The target is a DUF5133 domain-containing protein from Streptomyces.

Target sequence: MITPQPQILRALLARYADARIMQFENDTAANRSVLDDIAYTLCVTTGTCGIEEALATADDFLAGQQRAARAPRLSAPDTTPVSPTLAA

Starting antibody Fv, with its heavy chain (HC) and light chain (LC) each numbered sequentially: VH: QVQLQQSGPRLVRPSQTLSLTCAISGDSVSSTGYADSWIRQSPSRGLEWLGRTYYRSSWNNDYAVSVKSRITVNPDTSRNQFTLQLNSVTPEDTALYYCAREIIAFRSYGVFYWGQGTLVTVSS VL: QSALTQPASVSGSPGQSITISCTGTSSDIGGRDSVSWYQQHPDKAPKVLLYDVSKRLSGVSSRFSGSKSGNTASLTISGLQAEDQADYHCSSETDSNLYVFGGGTKLTVL

Modelled complex:
Amino acid sequence: MITPQPQILRALLARYADARIMQFENDTAANRSVLDDIAYTLCVTTGTCGIEEALATADDFLAGQQRAARAPRLSAPDTTPVSPTLAA
Amino acid sequence: QVQLQQSGPRLVRPSQTLSLTCAISGDSVSSTGYADSWIRQSPSRGLEWLGRTYYRSSWNNDYAVSVKSRITVNPDTSRNQFTLQLNSVTPEDTALYYCAREIIAFRSYGVFYWGQGTLVTVSS
Amino acid sequence: QSALTQPASVSGSPGQSITISCTGTSSDIGGRDSVSWYQQHPDKAPKVLLYDVSKRLSGVSSRFSGSKSGNTASLTISGLQAEDQADYHCSSETDSNLYVFGGGTKLTVL
Repeated sequence: MITPQPQILRALLARYADARIMQFENDTAANRSVLDDIAYTLCVTTGTCGIEEALATADDFLAGQQRAARAPRLSAPDTTPVSPTLAA
Repeated sequence: QVQLQQSGPRLVRPSQTLSLTCAISGDSVSSTGYADSWIRQSPSRGLEWLGRTYYRSSWNNDYAVSVKSRITVNPDTSRNQFTLQLNSVTPEDTALYYCAREIIAFRSYGVFYWGQGTLVTVSS
Repeated sequence: QSALTQPASVSGSPGQSITISCTGTSSDIGGRDSVSWYQQHPDKAPKVLLYDVSKRLSGVSSRFSGSKSGNTASLTISGLQAEDQADYHCSSETDSNLYVFGGGTKLTVL
């Protein structure tokens, strides 16, 4: 339901990926806890009940934003008004 | 611990279809934090990413332009594996084929899991 | 042809620093901050060292560092050691959301 600013959502997804990579290298309870905390934040931010749903919802939202803002480099700029828009 | 297991070496004749299977243990092929891919390696071309499959809302595929007309990558959730099908092979398809797993979120962050490789020879 | 261009080989002596280049275009390395580097010893699968240009996995020595400028990414190995002798591959995402590798570089430690 909630439509967060795209840059906030991208930052959360990057943190999620970093946490998965940390767990890939060193599968500890501490690293799992970090991953779970970010997953919870993603769920809250996307208004979903689980990480699988949160990732799918985030992908769909950002794909819509990306089509609206499409440029090389995603924010490369010269002819499209690729403001670092937090809205589509 | 996630592991990727591939079958042993293959010999395939030109014009036939190459089919390879990769079994996943320790996680699901449908896990939304990953994409499952095929990468091949030859002395003349090095590593060559061929394509991937991943589940986000539905099943998705991306394929390298060079093989897009001949390749299919399919998940099999009942056996927890994914397959490569490459049609109309030629000797230029001779390579060591890896199944692999990418860590993804909005995009790919790289290839973190690799199978042991399957040598495929395309020869008469 | 590989999508990204690497030198075929580089060499260095123990203790020296070497740099391996990876050159693409504005549609991959230039437009994306998604460069990864892989080390591959003989008869082994590649193993990721760095992702997102310069982020190092925690088990990877700080002797390994990554950067990019324009369309060229670089892997630098300082304090070269015998076990660093291996093949090194770069990769990037593209603007079409595909994935591409460089041709690979054989590092020889003299």

All structures and effects on binding here are computed predictions, not measurements.

## Variant 1

Q: Which direction does binding move with HC F106->L?

A: Upward, as predicted, so this becomes the baseline. In CDR-H3, phenylalanine rests against target L13 and L62, while leucine keeps only L13. HC R56 gains target A56, and HC A105 loses L13. The smaller hydrophobic side chain may fit this helical surface more easily.

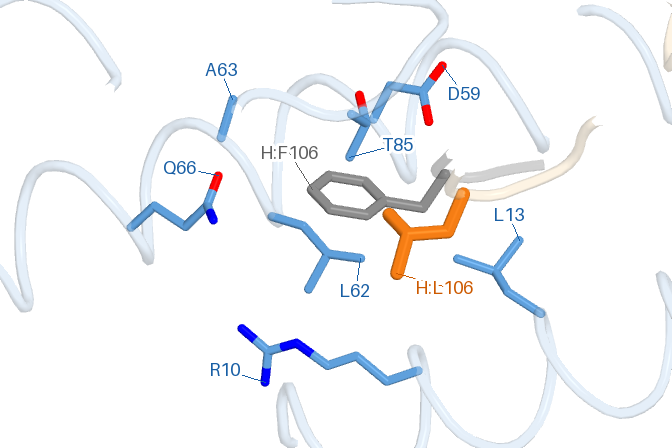
HC F106->L near target L13 and L62, with the old side chain gray, the new one orange and target residues blue. Here and below, any dashes link polar atoms that lie close in one sampled model; the discussion ignores those that don't recur across predictions.

## Variant 2

Q: HC R56->Y: keep or toss?

A: Toss; predicted binding worsens. The CDR-H2 arginine lies against target L55 and A56 and forms a salt bridge with D59. Tyrosine touches L55 and D59 in a shifted pose but has no positive charge, which probably explains the loss.

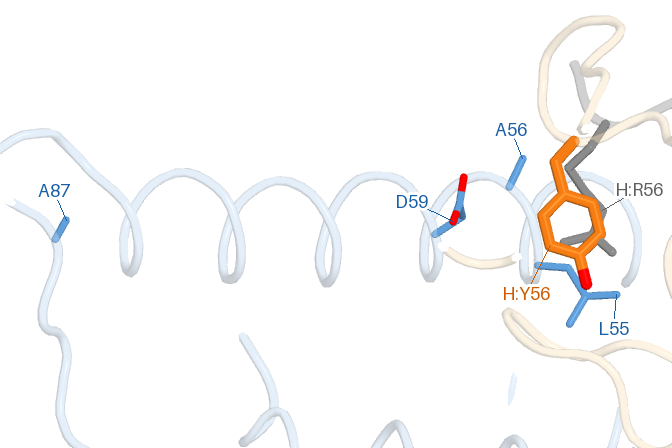
HC R56->Y beside target L55, A56 and D59.

## Variant 3

Q: Is LC L57->Y a gain or a loss for binding?

A: A large predicted loss, so leucine stays. This CDR-L2 residue sits against target F24 and E25. With tyrosine, the binder cannot be placed reliably, so its new contacts are unknown. The ring may be too bulky here.

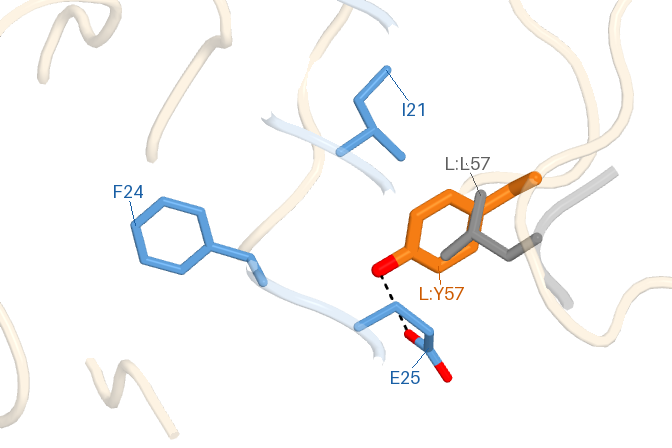
LC L57->Y near target I21, F24 and E25.

## Variant 4

Q: How do HC G33->S, HC R107->V and LC N97->G rate together?

A: Harmful, by the prediction, and none is kept. The CDR-H1 serine adds hydrogen bonds to target Y16 and R20, where glycine only grazes R20. However, HC 107 in CDR-H3 loses a faint contact with target L86, LC 97 in CDR-L3 loses a firmer one, and the binder moves. No single change can be blamed.

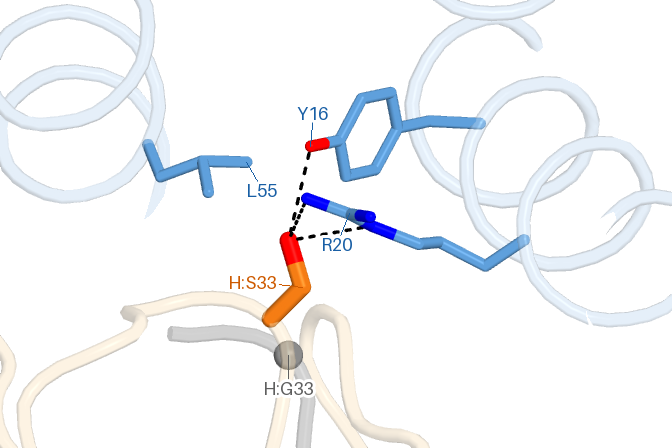
HC G33->S near target Y16, R20 and L55.

## Variant 5

Q: Does HC T32->A reduce affinity for the target?

A: No, it raises predicted affinity and joins the baseline. The CDR-H1 threonine touches target E52 and L55. Alanine keeps E52 and makes a backbone hydrogen bond to target R20, while HC A105 gains target L13 and A17. Removing the branched side chain plausibly lets the backbone settle closer.

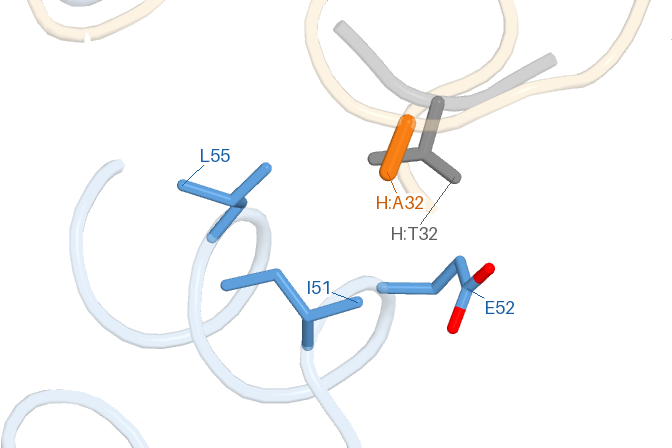
HC T32->A beside target I51, E52 and L55.

## Variant 6

Q: Which way does binding move with HC R56->K?

A: It stays about flat in the prediction, and arginine remains. Lysine preserves the contacts with target L55 and D59, including the salt bridge, and also touches A56. HC A105 loses target A17. Set beside the tyrosine result, this suggests that a positive charge on a long side chain is what matters.

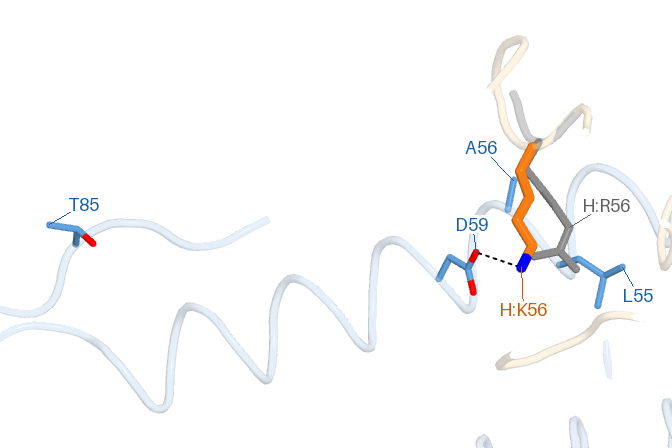
HC R56->K beside target L55, A56 and D59.

## Variant 7

Q: LC R32->Y: keep or toss, binding-wise?

A: Either; modelled binding is about the same, and the baseline stands. In CDR-L1, arginine only brushes target A88, and tyrosine only brushes T80 and P81. The pose changes and HC A105 loses target A17. Neither side chain seems to grip the target's loop in this setting.

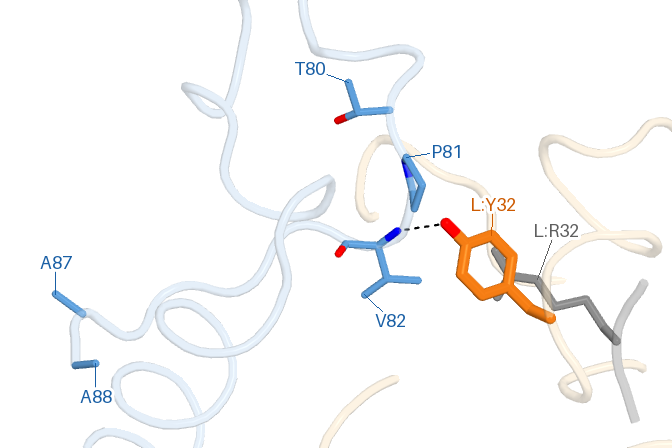
LC R32->Y near target T80, P81 and A88.

## Variant 8

Q: Would you call HC S57->G a gain or a loss?

A: A predicted gain, and it is carried forward. Serine and glycine both make only glancing contact with target A56, so the contacts do not explain it. Glycine may let CDR-H2 bend more comfortably next to HC R56.

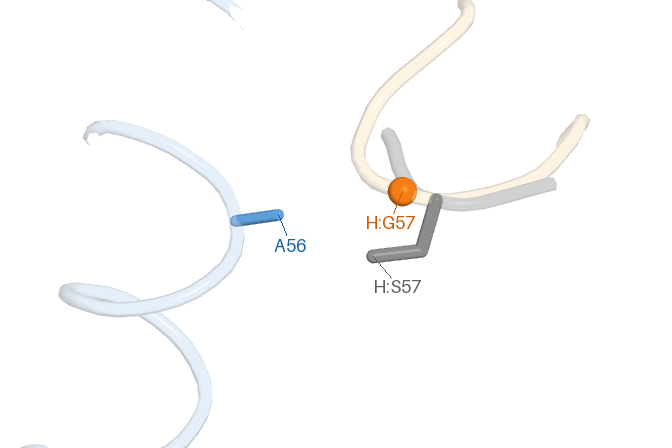
HC S57->G beside target A56.

## Variant 9

Q: How does HC A32->S rate as a change?

A: Neutral, as computed, so alanine stays. Alanine touches target I51 and E52, with a backbone hydrogen bond to R20. Serine instead hydrogen bonds to E52 through both backbone and side chain, and touches L55. The two small residues appear to make an even trade.

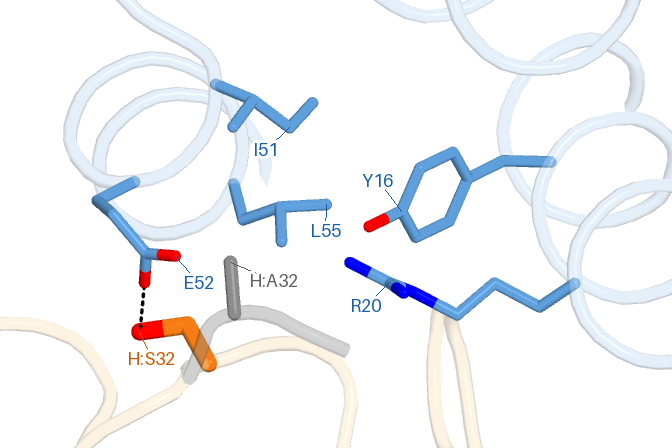
HC A32->S among target R20, I51, E52 and L55.

## Variant 10

Q: Do HC Y34->F, HC I104->R and LC R32->Y together reduce affinity?

A: No, expected affinity rises, and all three enter the baseline. HC 34 in CDR-H1 lies against target R20 with or without its hydroxyl. HC 104 in CDR-H3 gives up a marginal contact with target Y16. LC 32, without a lasting contact before, now hydrogen bonds to target R70 and rests on T80.

As the binder repositions, HC S31 and the HC A32 backbone gain hydrogen bonds to target R20 and Y16 respectively, and HC Y55 meets target E52. Target D18 loses its hydrogen bond with LC Y51 but also escapes the like charge of LC D52. The credit cannot be divided among the changes.

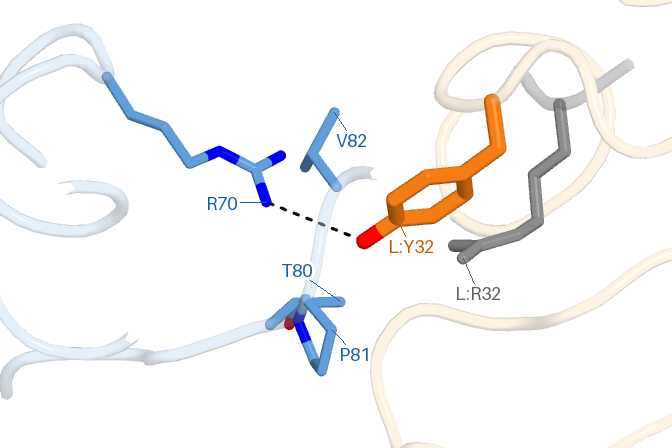
LC R32->Y near target R70, T80 and P81.

## Variant 11

Q: Where does binding go with HC A105->R?

A: Sharply downward in the prediction, so alanine is retained. This CDR-H3 alanine sits against target A17, whereas arginine lies on L13 in an altered pose. HC L106 gains target D59, but HC S31 loses its bond to R20 and HC R56 leaves L55. There is probably too little room against the helix for a long, charged side chain.

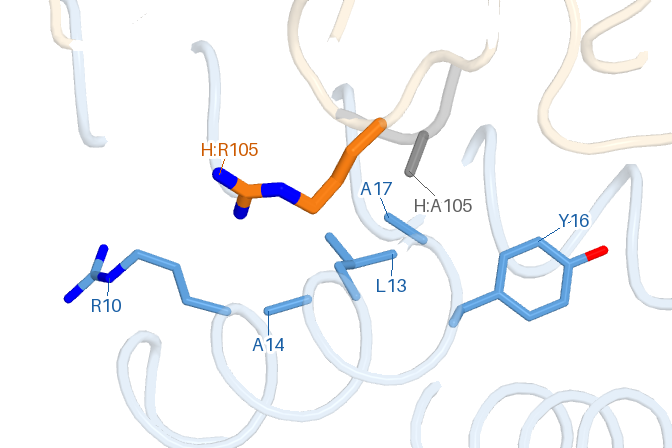
HC A105->R near target L13, Y16 and A17.

## Variant 12

Q: Keep or toss HC R107->T?

A: Toss; computed binding is far worse. The arginine has no consistent contact with the target, yet the threonine variant yields no dependable pose. Contacts do not account for this. Arginine might support the shape of CDR-H3 or supply useful charge.

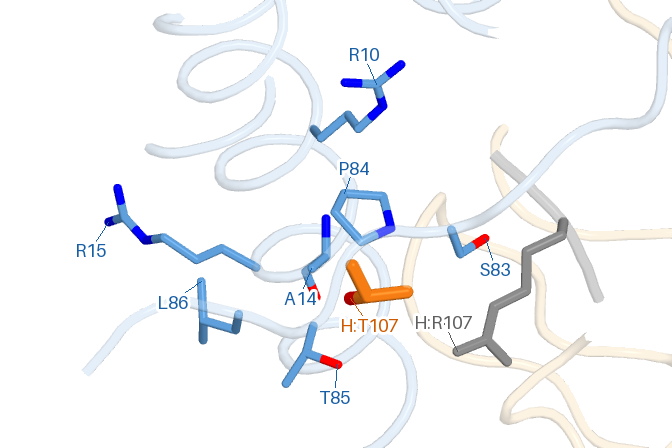
HC R107->T, laid onto the baseline's pose, near target R10, A14 and L86.

## Variant 13

Q: Are HC F34->N, HC A105->K and HC R107->N together a gain or a loss?

A: A heavy predicted loss, and the baseline holds. Beforehand, HC F34 touches target R20, HC A105 touches target A17, and HC R107 has no stable partner. Afterward, the pose is too uncertain to read. Other changes at HC 105 and 107 each fare badly alone, making both suspects, but this variant isolates nothing.

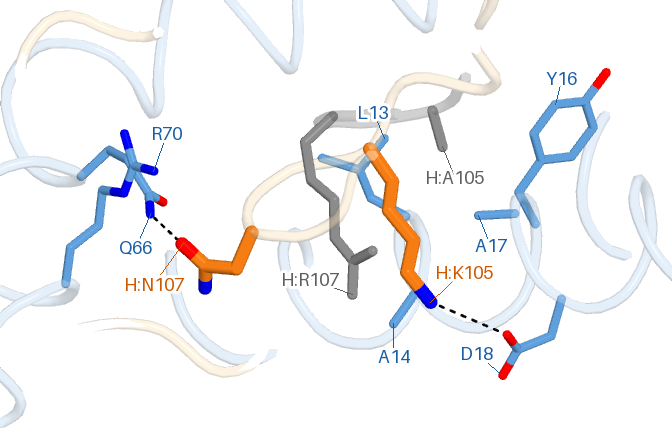
HC A105->K and HC R107->N near target L13, A17 and D18.

## Variant 14

Q: How would you rate HC S108->N?

A: Most likely neutral for predicted binding, and it is not adopted. Neither residue at this CDR-H3 position holds on to the target, which may explain the tolerance. The binder shifts, with HC L106 gaining target R10 and HC S31 losing its bond to target R20.

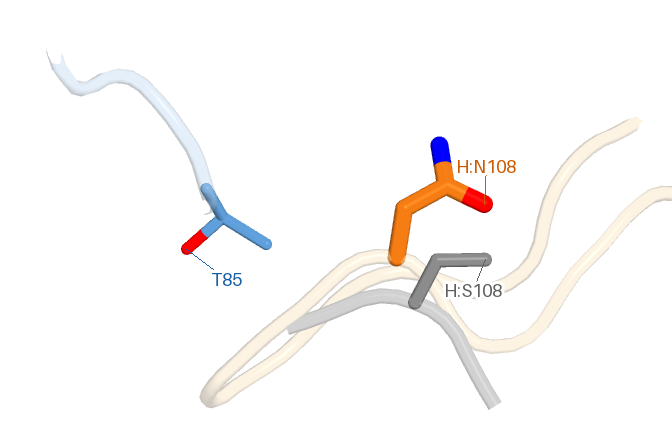
HC S108->N near target T85.

## Variant 15

Q: Does LC N97->Q reduce affinity?

A: No, modelled affinity stays much as it is, and asparagine remains. Neither amide in CDR-L3 engages the target consistently. The pose moves and LC S58 loses a hydrogen bond to target E25, at no evident cost.

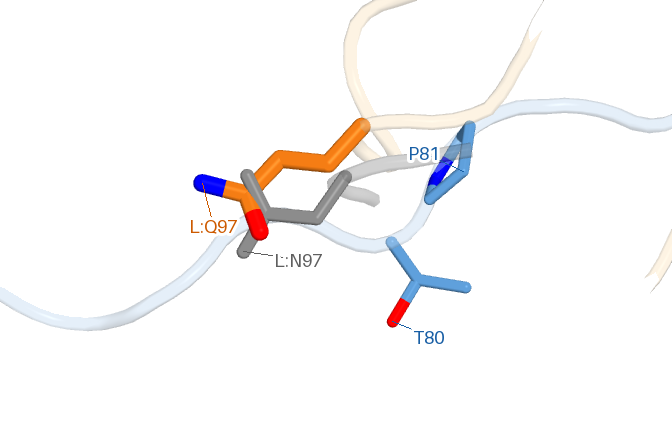
LC N97->Q near target T80 and P81.

## Variant 16

Q: Which direction does binding take with LC Y32->T?

A: Neither; the prediction is roughly level, and tyrosine stays. Threonine gives up the hydrogen bond to target R70 and the contact with T80. In the shifted pose, HC S31 also loses target R20 and LC V48 loses target F24. The tyrosine's loop contacts therefore look dispensable, in keeping with variant 7.

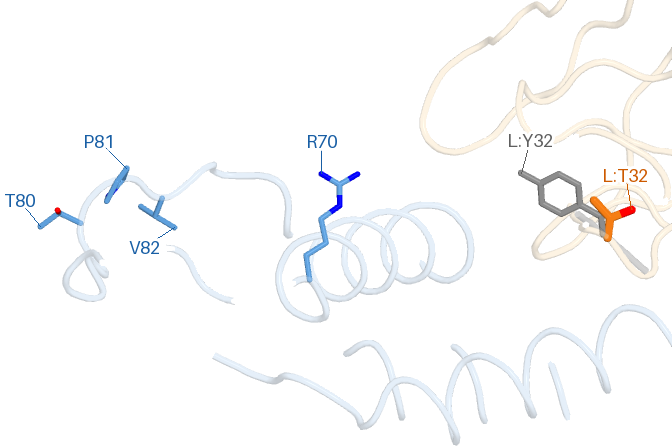
LC Y32->T near target R70, T80 and P81.

## Variant 17

Q: HC I103->A: keep or toss?

A: Toss; predicted binding falls steeply. The CDR-H3 isoleucine spans target R20 and I21, while alanine reaches only I21. The binder resettles, bringing HC V2 to target F24 and HC D27 to target R20 and F24. Meanwhile HC A105, Y109 and F112 lose target A17, I21 and F24 respectively. Isoleucine's bulk seems to keep the whole loop seated along the helix.

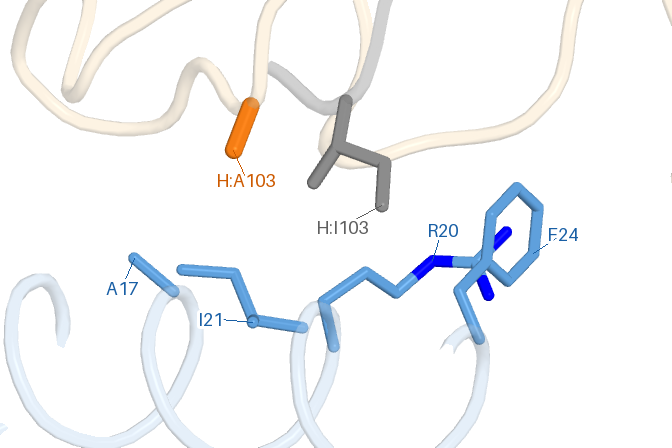
HC I103->A beside target A17, R20, I21 and F24.

## Variant 18

Q: Is HC A32->I a gain or a loss, in your view?

A: A computed loss, so alanine is kept. Isoleucine preserves the backbone hydrogen bonds to target Y16 and R20 and the contacts with I51 and E52, and adds L55. But the binder is displaced, parting HC S31 from target R20 and HC R56 from target A56. As with threonine, a branched side chain may crowd this spot.

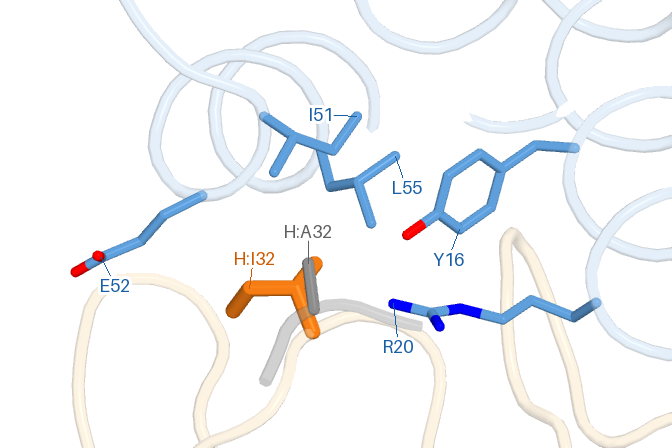
HC A32->I among target Y16, R20, I51, E52 and L55.

## The overall best

The best design is variant 10, predicted to bind far better than the start, with a confidently modelled interface. It carries HC T32->A, Y34->F, S57->G, I104->R and F106->L, plus LC R32->Y.

Final sequence: VH: QVQLQQSGPRLVRPSQTLSLTCAISGDSVSSAGFADSWIRQSPSRGLEWLGRTYYRGSWNNDYAVSVKSRITVNPDTSRNQFTLQLNSVTPEDTALYYCAREIRALRSYGVFYWGQGTLVTVSS VL: QSALTQPASVSGSPGQSITISCTGTSSDIGGYDSVSWYQQHPDKAPKVLLYDVSKRLSGVSSRFSGSKSGNTASLTISGLQAEDQADYHCSSETDSNLYVFGGGTKLTVL

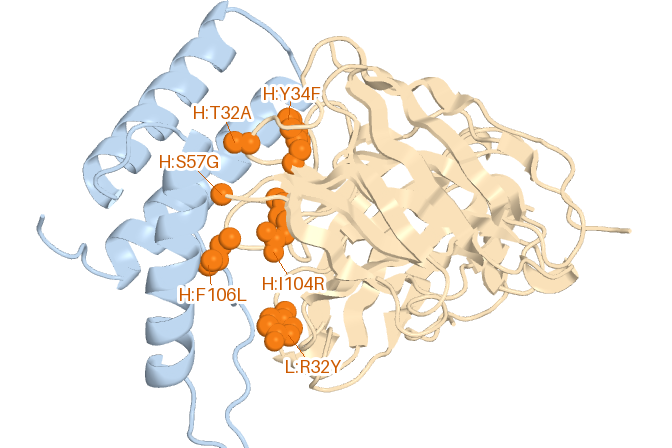
The whole final complex, with the target pale blue, the binder pale orange and side chains that differ from the start as orange spheres.

## What this target wants

The predictions favor hydrophobic coverage of the target helix bearing L13, A17, I21 and F24. CDR-H3 supplies most of it, with a bulky isoleucine at HC 103, a small alanine at HC 105 and leucine in preference to phenylalanine at HC 106. HC Y109, F112 and Y113 add aromatic contacts, though no variant tests them. LC L57 covers target F24 and E25, while LC S58 hydrogen bonds to E25.

Around target Y16, R20 and E52, the predictions favor a small residue at HC 32, either alanine or serine. Target D59 is best met by arginine or lysine at HC 56, and glycine is preferred to serine at HC 57. LC 32, LC 97 and HC 108 tolerate the single changes tried.

The predictions argue against tyrosine at HC 56 or LC 57, branched residues at HC 32, long charged ones at HC 105, and trimming HC I103 to alanine. They also favor keeping HC R107, even though it shows no lasting contact with the target.